# Editing a minibinder against an extensin-like domain

The target is an extensin-like C-terminal domain-containing protein from Roseobacteraceae.

Target sequence: MPGKLRGCGVKNAIRLREVAGVTLSQPSVMECGTAKALKKWVENGLKPAVGRTGGGVSSLTIYGHYVCRTRNHRKGAKISEHGKGKAIDIGAIKLQNGQSLSVLKDWNKRREGRILKKAHRAACGPFGTVLGPDADKYHKDHFHFDTARHRSGSYCR

Starting binder sequence: MENITLEINGRTYTVAEILRMPKGTVLIGKLDGDDLVLRIDYDGDLHVHPLHETPAARRVARRVQRLADRLQ

The two are predicted to dock like this:
Amino acid sequence: MPGKLRGCGVKNAIRLREVAGVTLSQPSVMECGTAKALKKWVENGLKPAVGRTGGGVSSLTIYGHYVCRTRNHRKGAKISEHGKGKAIDIGAIKLQNGQSLSVLKDWNKRREGRILKKAHRAACGPFGTVLGPDADKYHKDHFHFDTARHRSGSYCR
Amino acid sequence: MENITLEINGRTYTVAEILRMPKGTVLIGKLDGDDLVLRIDYDGDLHVHPLHETPAARRVARRVQRLADRLQ
């Protein structure tokens, strides 16, 4: 699907509502490769990290996916990985019992934070860029995962 | 002038006042009984999400987000 700005758009886009039995809080547009990375993470990272806590994982609360805008609203600025369908931002993990593990509220809690940190670590590999609350002040409320390629392998913070 | 105000730590702020806060600010604001996560990114853009995802809270968050986008 083409975007409104030059450099925007997602070839072979899908509108993903669910991955590996885990629903997304909003239908999320991404390229097929991003969806494959997300599936790998959900199956091999997220589900094991949550285990049977709260009855298991139910849903991901999506804070960001496809958006066609420059990184700083400036003409000529690079289009973010979100404008290429390569990125997803996750604000919380919802459990079957209705509890949510919020990245903002729970990252530094003992039990909930351990689950979130394990889930975050497990994204390293399936995704090329993995950012969270310990990366910088801009990621205190969410995980950022994208499929960008880096010269030295995955960039995980 | 369209003014939406949020309660943050017992004080009332307009969306315009929130947009003037430093890059990297993350706050929880209350509007219409819903807690909203408010984050200012490295470009100075405000991102608004419900703390607890419900259809009603999402509608409230989208209303705030639309105003923020117009003011930027």
């Amino acid at each position: 699907m083409p975007g409104k700005l030059r450099g925007c758009g997602v070839k072979n886009a899908i509108r993903l509502r669910e991955v590996a039995g885990v629903t997304l809080s909003q239908p999320s547009v991404m390229e097929c490769g991003t969806a494959k990375a997300l599936k790998k993470w959900v199956e091999n990272g997220l589900k094991p990290a949550v285990g049977r806590t709260g009855g298991g994982v139910s849903s991901l609360t999506i804070y960001g996916h496809y958006v066609c805008r420059t990184r700083n609203h400036r003409k000529g600025a690079k289009i973010s990985e979100h404008g290429k369908g390569k990125a997803i931002d996750i604000g919380a993990i919802k459990l079957q019992n209705g509890q949510s593990l919020s990245v903002l509220k729970d990252w530094n809690k003992r039990r909930e934070g351990r689950i979130l940190k394990k889930a975050h670590r497990a994204a390293c590999g399936p995704f090329g860029t993995v950012l969270g609350p310990d990366a910088d002040k801009y990621h205190k409320d969410h995980f950022h995962f994208d499929t960008a390629r880096h010269r030295s392998g995955s960039y995980c913070r | 002038m369209e003014n939406i105000t949020l309660e943050i730590n017992g004080r009332t702020y307009t969306v315009a006042e929130i947009l003037r806060m430093p890059k990297g600010t993350v706050l929880i604001g209350k509007l219409d009984g819903d807690d909203l996560v408010l984050r200012i990114d490295y470009d100075g853009d405000l991102h608004v999400h419900p703390l607890h995802e419900t259809p009603a809270a999402r509608r409230v968050a989208r209303r705030v987000q639309r105003l923020a986008d117009r003011l930027q």

All structures and binding effects described here are predicted by computer rather than measured.

## Trial 1

Problem: What does D43G do in a binder loop?

Solution: It ranks lower than the parent sequence, the best design so far, and is dropped. The aspartate touches target R71 and N72 and hydrogen-bonds to the N72 backbone. Glycine keeps no lasting contact, which probably explains the loss.

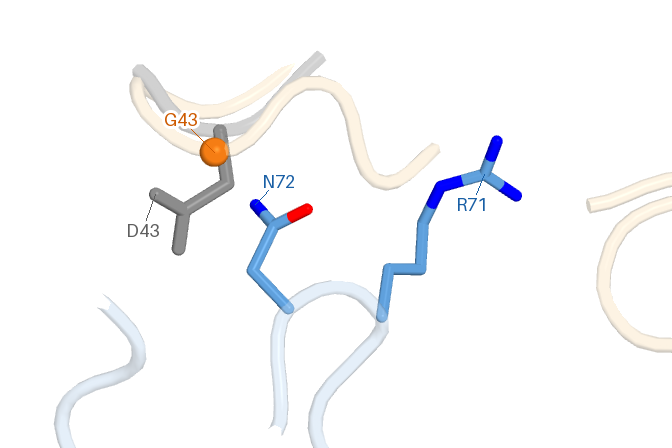
D43G beside target R71 and N72, with the old side chain gray, the new residue orange and target residues blue. Here and below, any dashes link polar atoms that lie close in one sampled model; only those that persist from model to model count as bonds in the text.

## Trial 2

Problem: How does the binder fare when E53D shortens an acidic loop residue?

Solution: The edit is predicted to boost binding and joins the parent sequence. Glutamate lies against target S25 and T61. Aspartate keeps T61, and its backbone hydrogen-bonds to target K94, while binder R58 settles against S25. The shorter side chain may let the loop sit differently.

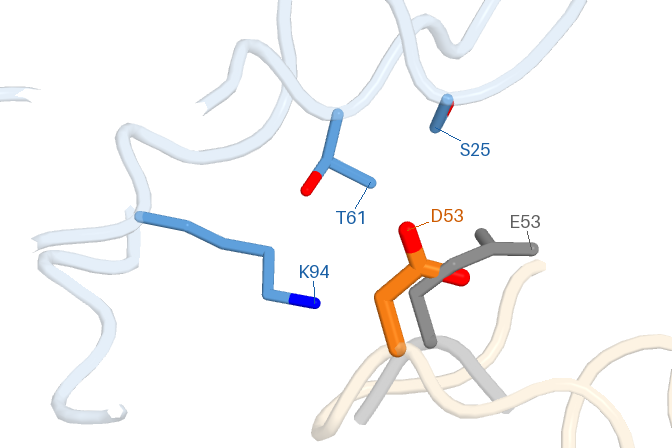
E53D with target S25, T61 and K94.

## Trial 3

Problem: What follows when L51F puts an aromatic ring in that loop?

Solution: The variant ranks far lower, so leucine stays. Both residues touch target K105, but with phenylalanine, binder I28 loses K105 and binder D53 loses its bond to target K94. The bulkier ring seems to displace its neighbours.

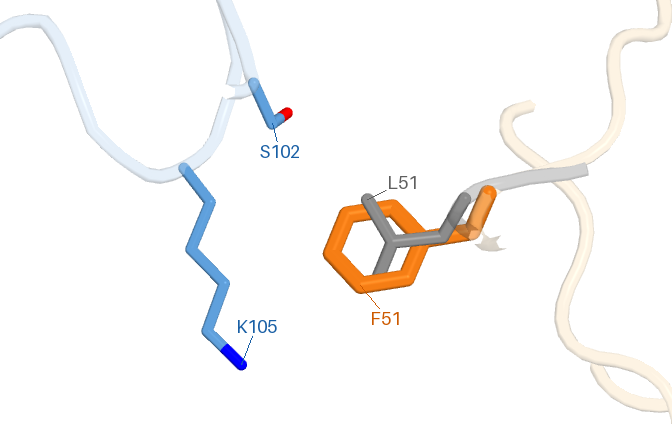
L51F near target S102 and K105.

## Trial 4

Problem: What is the effect of D45P in the binder's fifth strand?

Solution: It is predicted to destabilize the complex greatly and is rejected. Aspartate forms a salt bridge with target R69 and a hydrogen bond with target H73, whereas the variant cannot be placed reliably. Proline removes the charge and may also distort the strand.

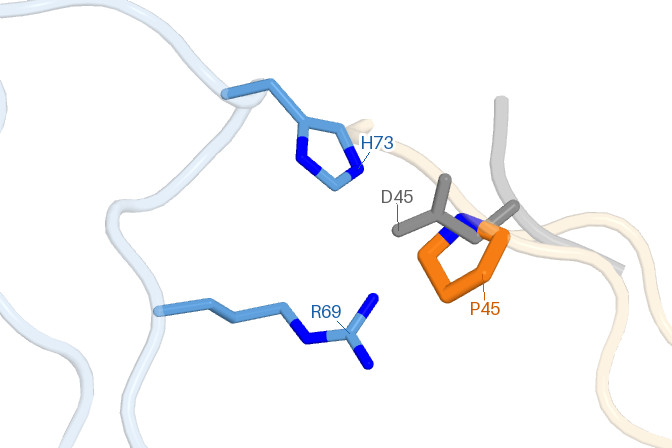
D45P overlaid on the parent complex, with target R69 and H73.

## Trial 5

Problem: How does V37F+H49M, in the binder's fourth and fifth strands, compare with the parent sequence?

Solution: The pair ranks far lower, and neither edit is kept. Binder V37 nestles against target L104 and D141, while binder H49 touches target Y63 and hydrogen-bonds to its backbone. The variant has no dependable bound arrangement. Crowding is plausible, but neither edit can be blamed separately.

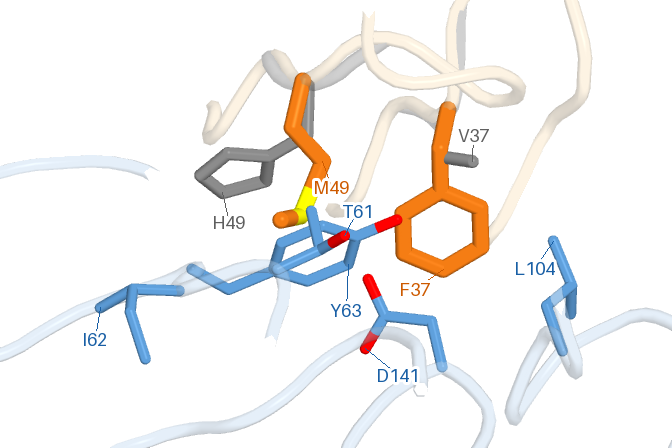
V37F+H49M overlaid on the parent complex, with target T61, I62, Y63, L104 and D141.

## Trial 6

Problem: What happens when R39E reverses a charge in the binder's fourth strand?

Solution: Binding is predicted to diminish sharply, so arginine remains. It rests against target D141 and H142 and forms a salt bridge with D141. No convincing complex emerges with glutamate, which would probably repel that aspartate.

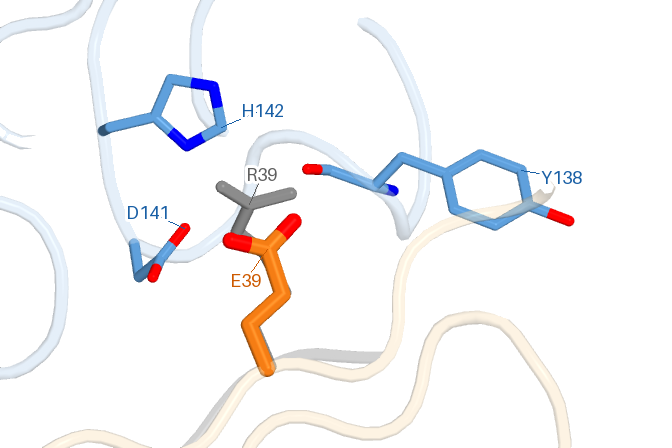
R39E superimposed on the parent complex, near target Y138, D141 and H142.

## Trial 7

Problem: How does H49R, bringing a long, positive side chain, affect the binder's fifth strand?

Solution: This edit ranks far lower and is discarded. Histidine sits against target Y63 and bonds to its backbone, but with arginine the binder's placement becomes uncertain. The site may not accommodate the extra length or charge.

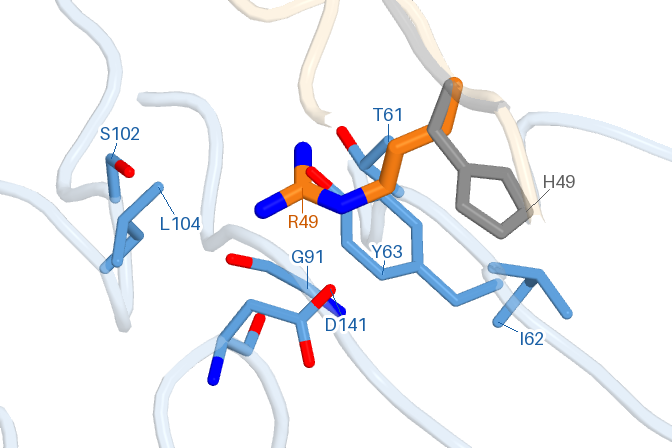
H49R overlaid on the parent complex, amid target residues including Y63, L104 and D141.

## Trial 8

Problem: What comes of removing a binder loop's positive charge with K23M?

Solution: A large destabilization is predicted, and lysine is retained. In the starting design, it touches target Y138 and its backbone hydrogen-bonds to target K137. The variant yields no trustworthy complex. Methionine could in principle make both contacts, so they do not explain the result.

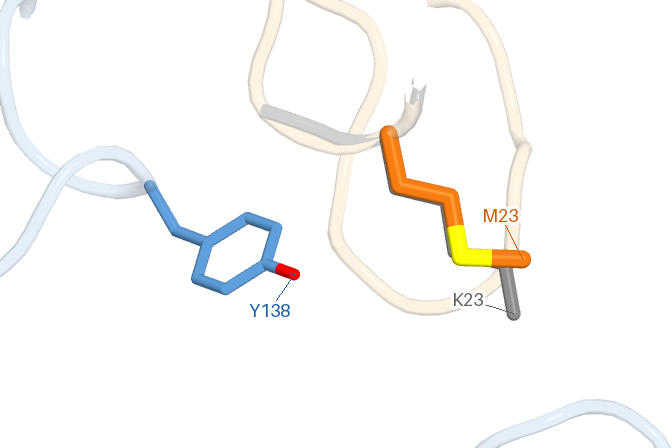
K23M superimposed on the parent complex, beside target Y138.

## Trial 9

Problem: Where does H49W rank, with its larger ring in the binder's fifth strand?

Solution: Far lower, leaving the parent sequence unchanged. Histidine's contacts with target Y63 give way to an unresolved interface. Like arginine, tryptophan may need more room than the site offers.

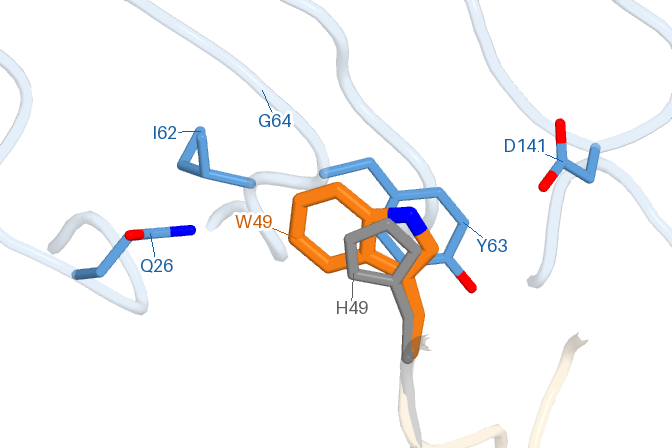
H49W overlaid on the parent complex, with target Q26, I62, Y63, G64 and D141.

## Trial 10

Problem: What does the hydrophobic swap V37M do in the binder's fourth strand?

Solution: It is predicted to diminish binding severely and is set aside. Valine fits against target L104 and D141, while the variant finds no clear seat. A short, branched side chain may suit both the strand and the space better than a long, flexible one.

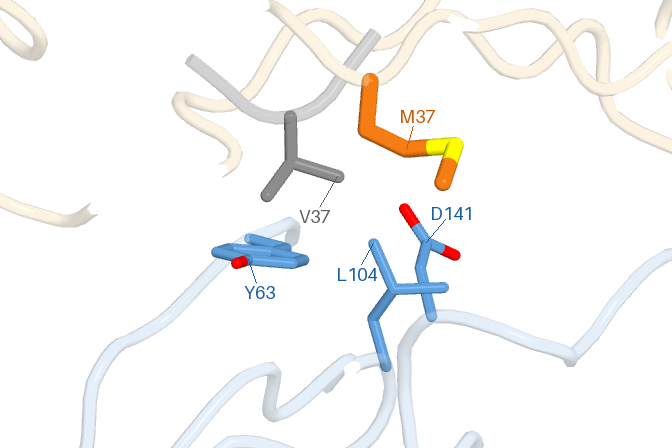
V37M with target Y63, L104 and D141.

## Trial 11

Problem: How does D53Y fare, trading an acid for an aromatic ring in a binder loop?

Solution: The ranking is essentially unchanged, and aspartate stays. Tyrosine keeps target T61 and gives up the bond to target K94, instead touching target S25 and hydrogen-bonding to its backbone. Binder R39 and R58 gain hydrogen bonds to the target's Y138 backbone and Q26, respectively, while binder K23 and R58 stop resting against Y138 and S25. Gains and losses appear to cancel.

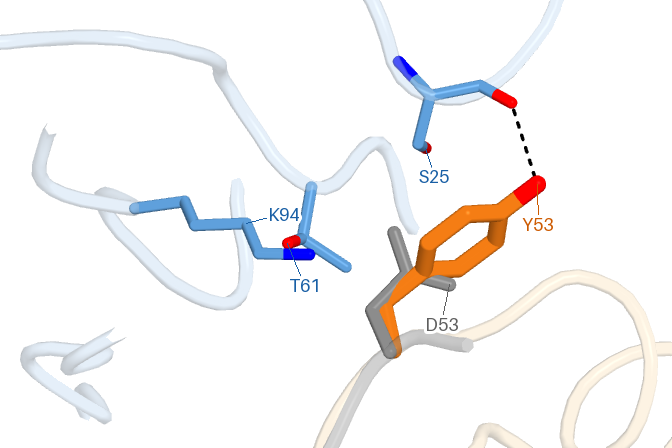
D53Y with target S25, T61 and K94.

## Trial 12

Problem: What happens when H49N places a small amide in the binder's fifth strand?

Solution: The edit is predicted to stabilize the complex and enters the parent sequence. Asparagine still touches target Y63 but lacks histidine's bond to its backbone. Instead, the backbone of binder P50 hydrogen-bonds to Y63, and binder R39 bonds to the target's Y138 backbone. A compact residue may allow a closer fit, consistent with the losses from arginine and tryptophan.

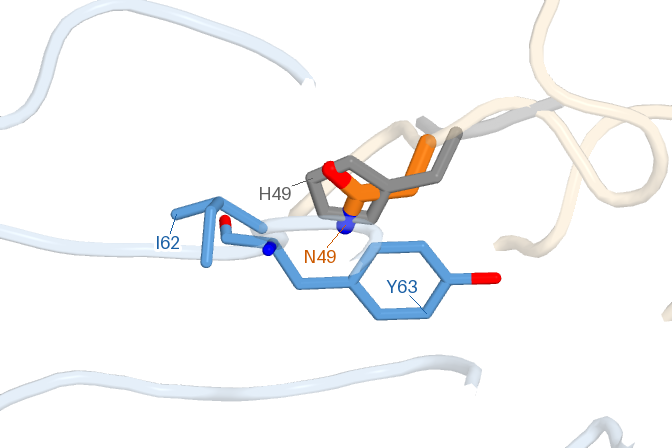
H49N beside target I62 and Y63.

## Trial 13

Problem: What is the combined effect of the binder loop edits Y42K+D53E?

Solution: The pair ranks higher and becomes part of the parent sequence. Lysine touches target Y138, as tyrosine does. Glutamate lies against target S25 and T61, without aspartate's hydrogen bonds to target S25 and K94.

Elsewhere, binder D45 gains a salt bridge with target R71, and binder R58 meets target Q26 and bonds to the target's I62 backbone. Binder D43 loses target R71 and N72. The new contacts may outweigh the lost ones, but neither edit can take the credit alone.

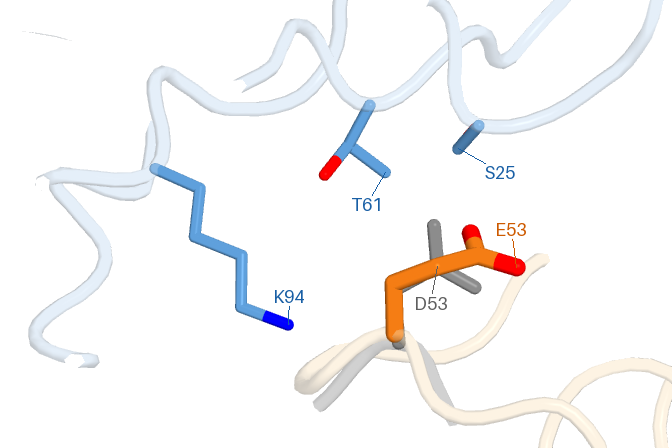
The D53E edit with target S25, T61 and K94.

## Trial 14

Problem: What if R39M+K42L makes a binder strand residue and a loop residue hydrophobic?

Solution: Predicted binding diminishes steeply, and both edits are dropped. In the parent sequence, both residues contact target Y138, and arginine also pairs with target D141. The variant's position is uncertain. Losing the salt bridge is a likely cause, though K42L may contribute.

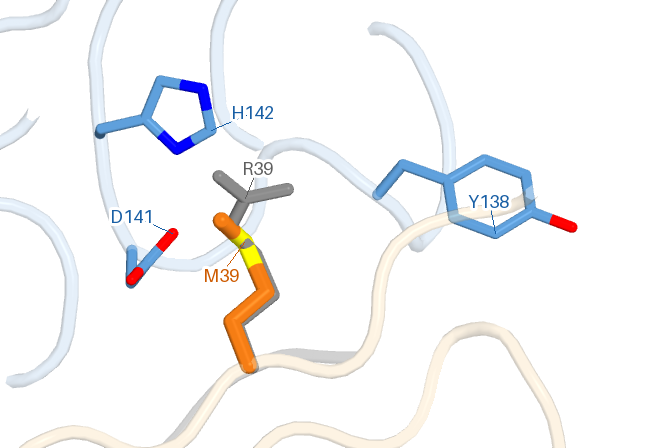
The R39M edit overlaid on the parent complex, with target Y138, D141 and H142.

## Trial 15

Problem: How does R39F+G44I play out in the binder's fourth and fifth strands?

Solution: It ranks far lower and is not adopted. Phenylalanine cannot reproduce arginine's salt bridge with target D141, and isoleucine adds bulk where glycine has no persistent target contact. Either could account for the poorly defined complex.

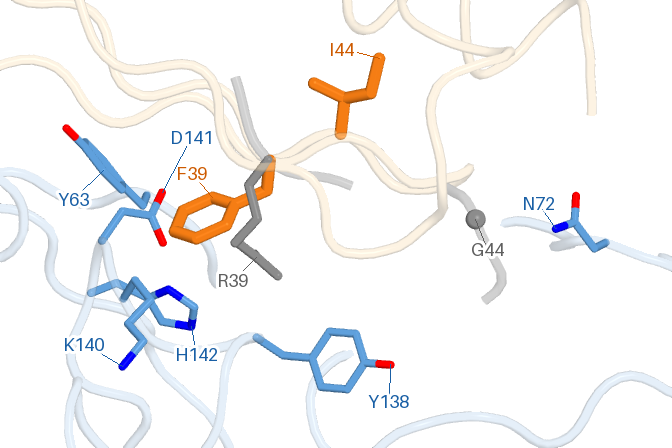
R39F+G44I overlaid on the parent complex, with target Y63, N72, Y138, K140, D141 and H142.

## Trial 16

Problem: What does R39I do on its own in the binder's fourth strand?

Solution: It is predicted to destabilize the complex greatly, so arginine stays. Isoleucine suits strands, but its side chain can neither pair with target D141 nor bond to the target's Y138 backbone. No reliable complex results, suggesting that arginine's polar, charged tip matters.

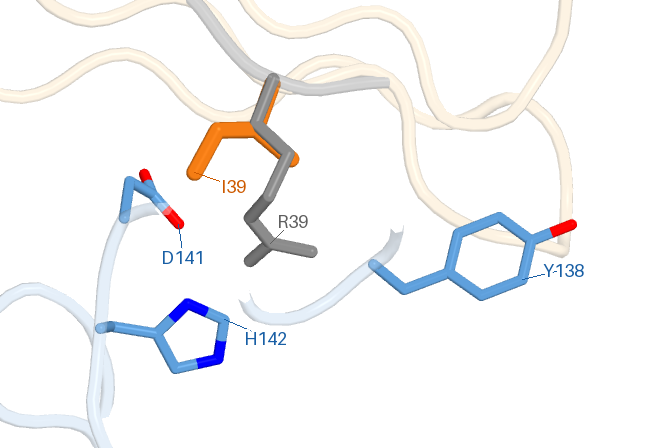
R39I superimposed on the parent complex, near target Y138, D141 and H142.

## What this target wants from a binder

The best design is the one from trial 13, which ranks far higher than the start. It carries Y42K+H49N, position 53 having returned to glutamate.

Final binder sequence: MENITLEINGRTYTVAEILRMPKGTVLIGKLDGDDLVLRIDKDGDLHVNPLHETPAARRVARRVQRLADRLQ

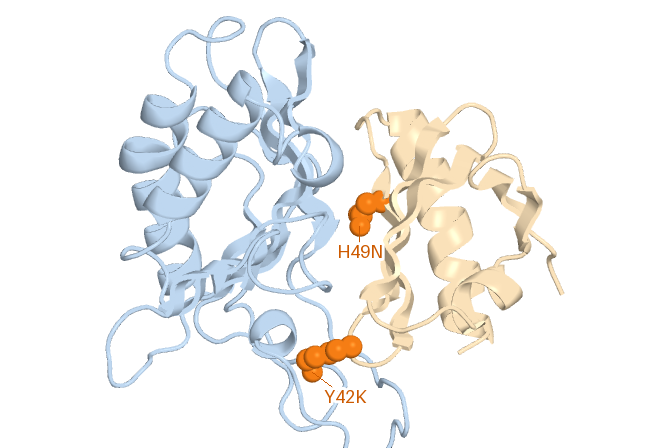
The final complex, with the target pale blue, the binder pale orange and side chains that differ from the start as orange spheres.

The predictions favor arginine at binder position 39, meeting target D141, H142 and the Y138 backbone. They also favor modestly sized side chains: valine at 37, joining binder V26 and I28 around target L104; asparagine at 49 against target Y63; and leucine at 51 against target K105.

Binder acids complement the target's arginines in the final model, where binder D45 pairs with target R71 and R74, and binder D69 with target R69. Binder R58 and R62 reach target Q26, though no edit tests them. Binder position 42 touches target Y138 as either lysine or tyrosine, and position 53 accepts aspartate, glutamate or tyrosine beside target T61.

The predictions argue against acidic or hydrophobic replacements for binder R39, longer or bulkier residues at 37, 49 and 51, and proline at 45. Glycine at 43 and methionine at 23 also rank lower where tried, although neither position holds a steady target contact in the final model.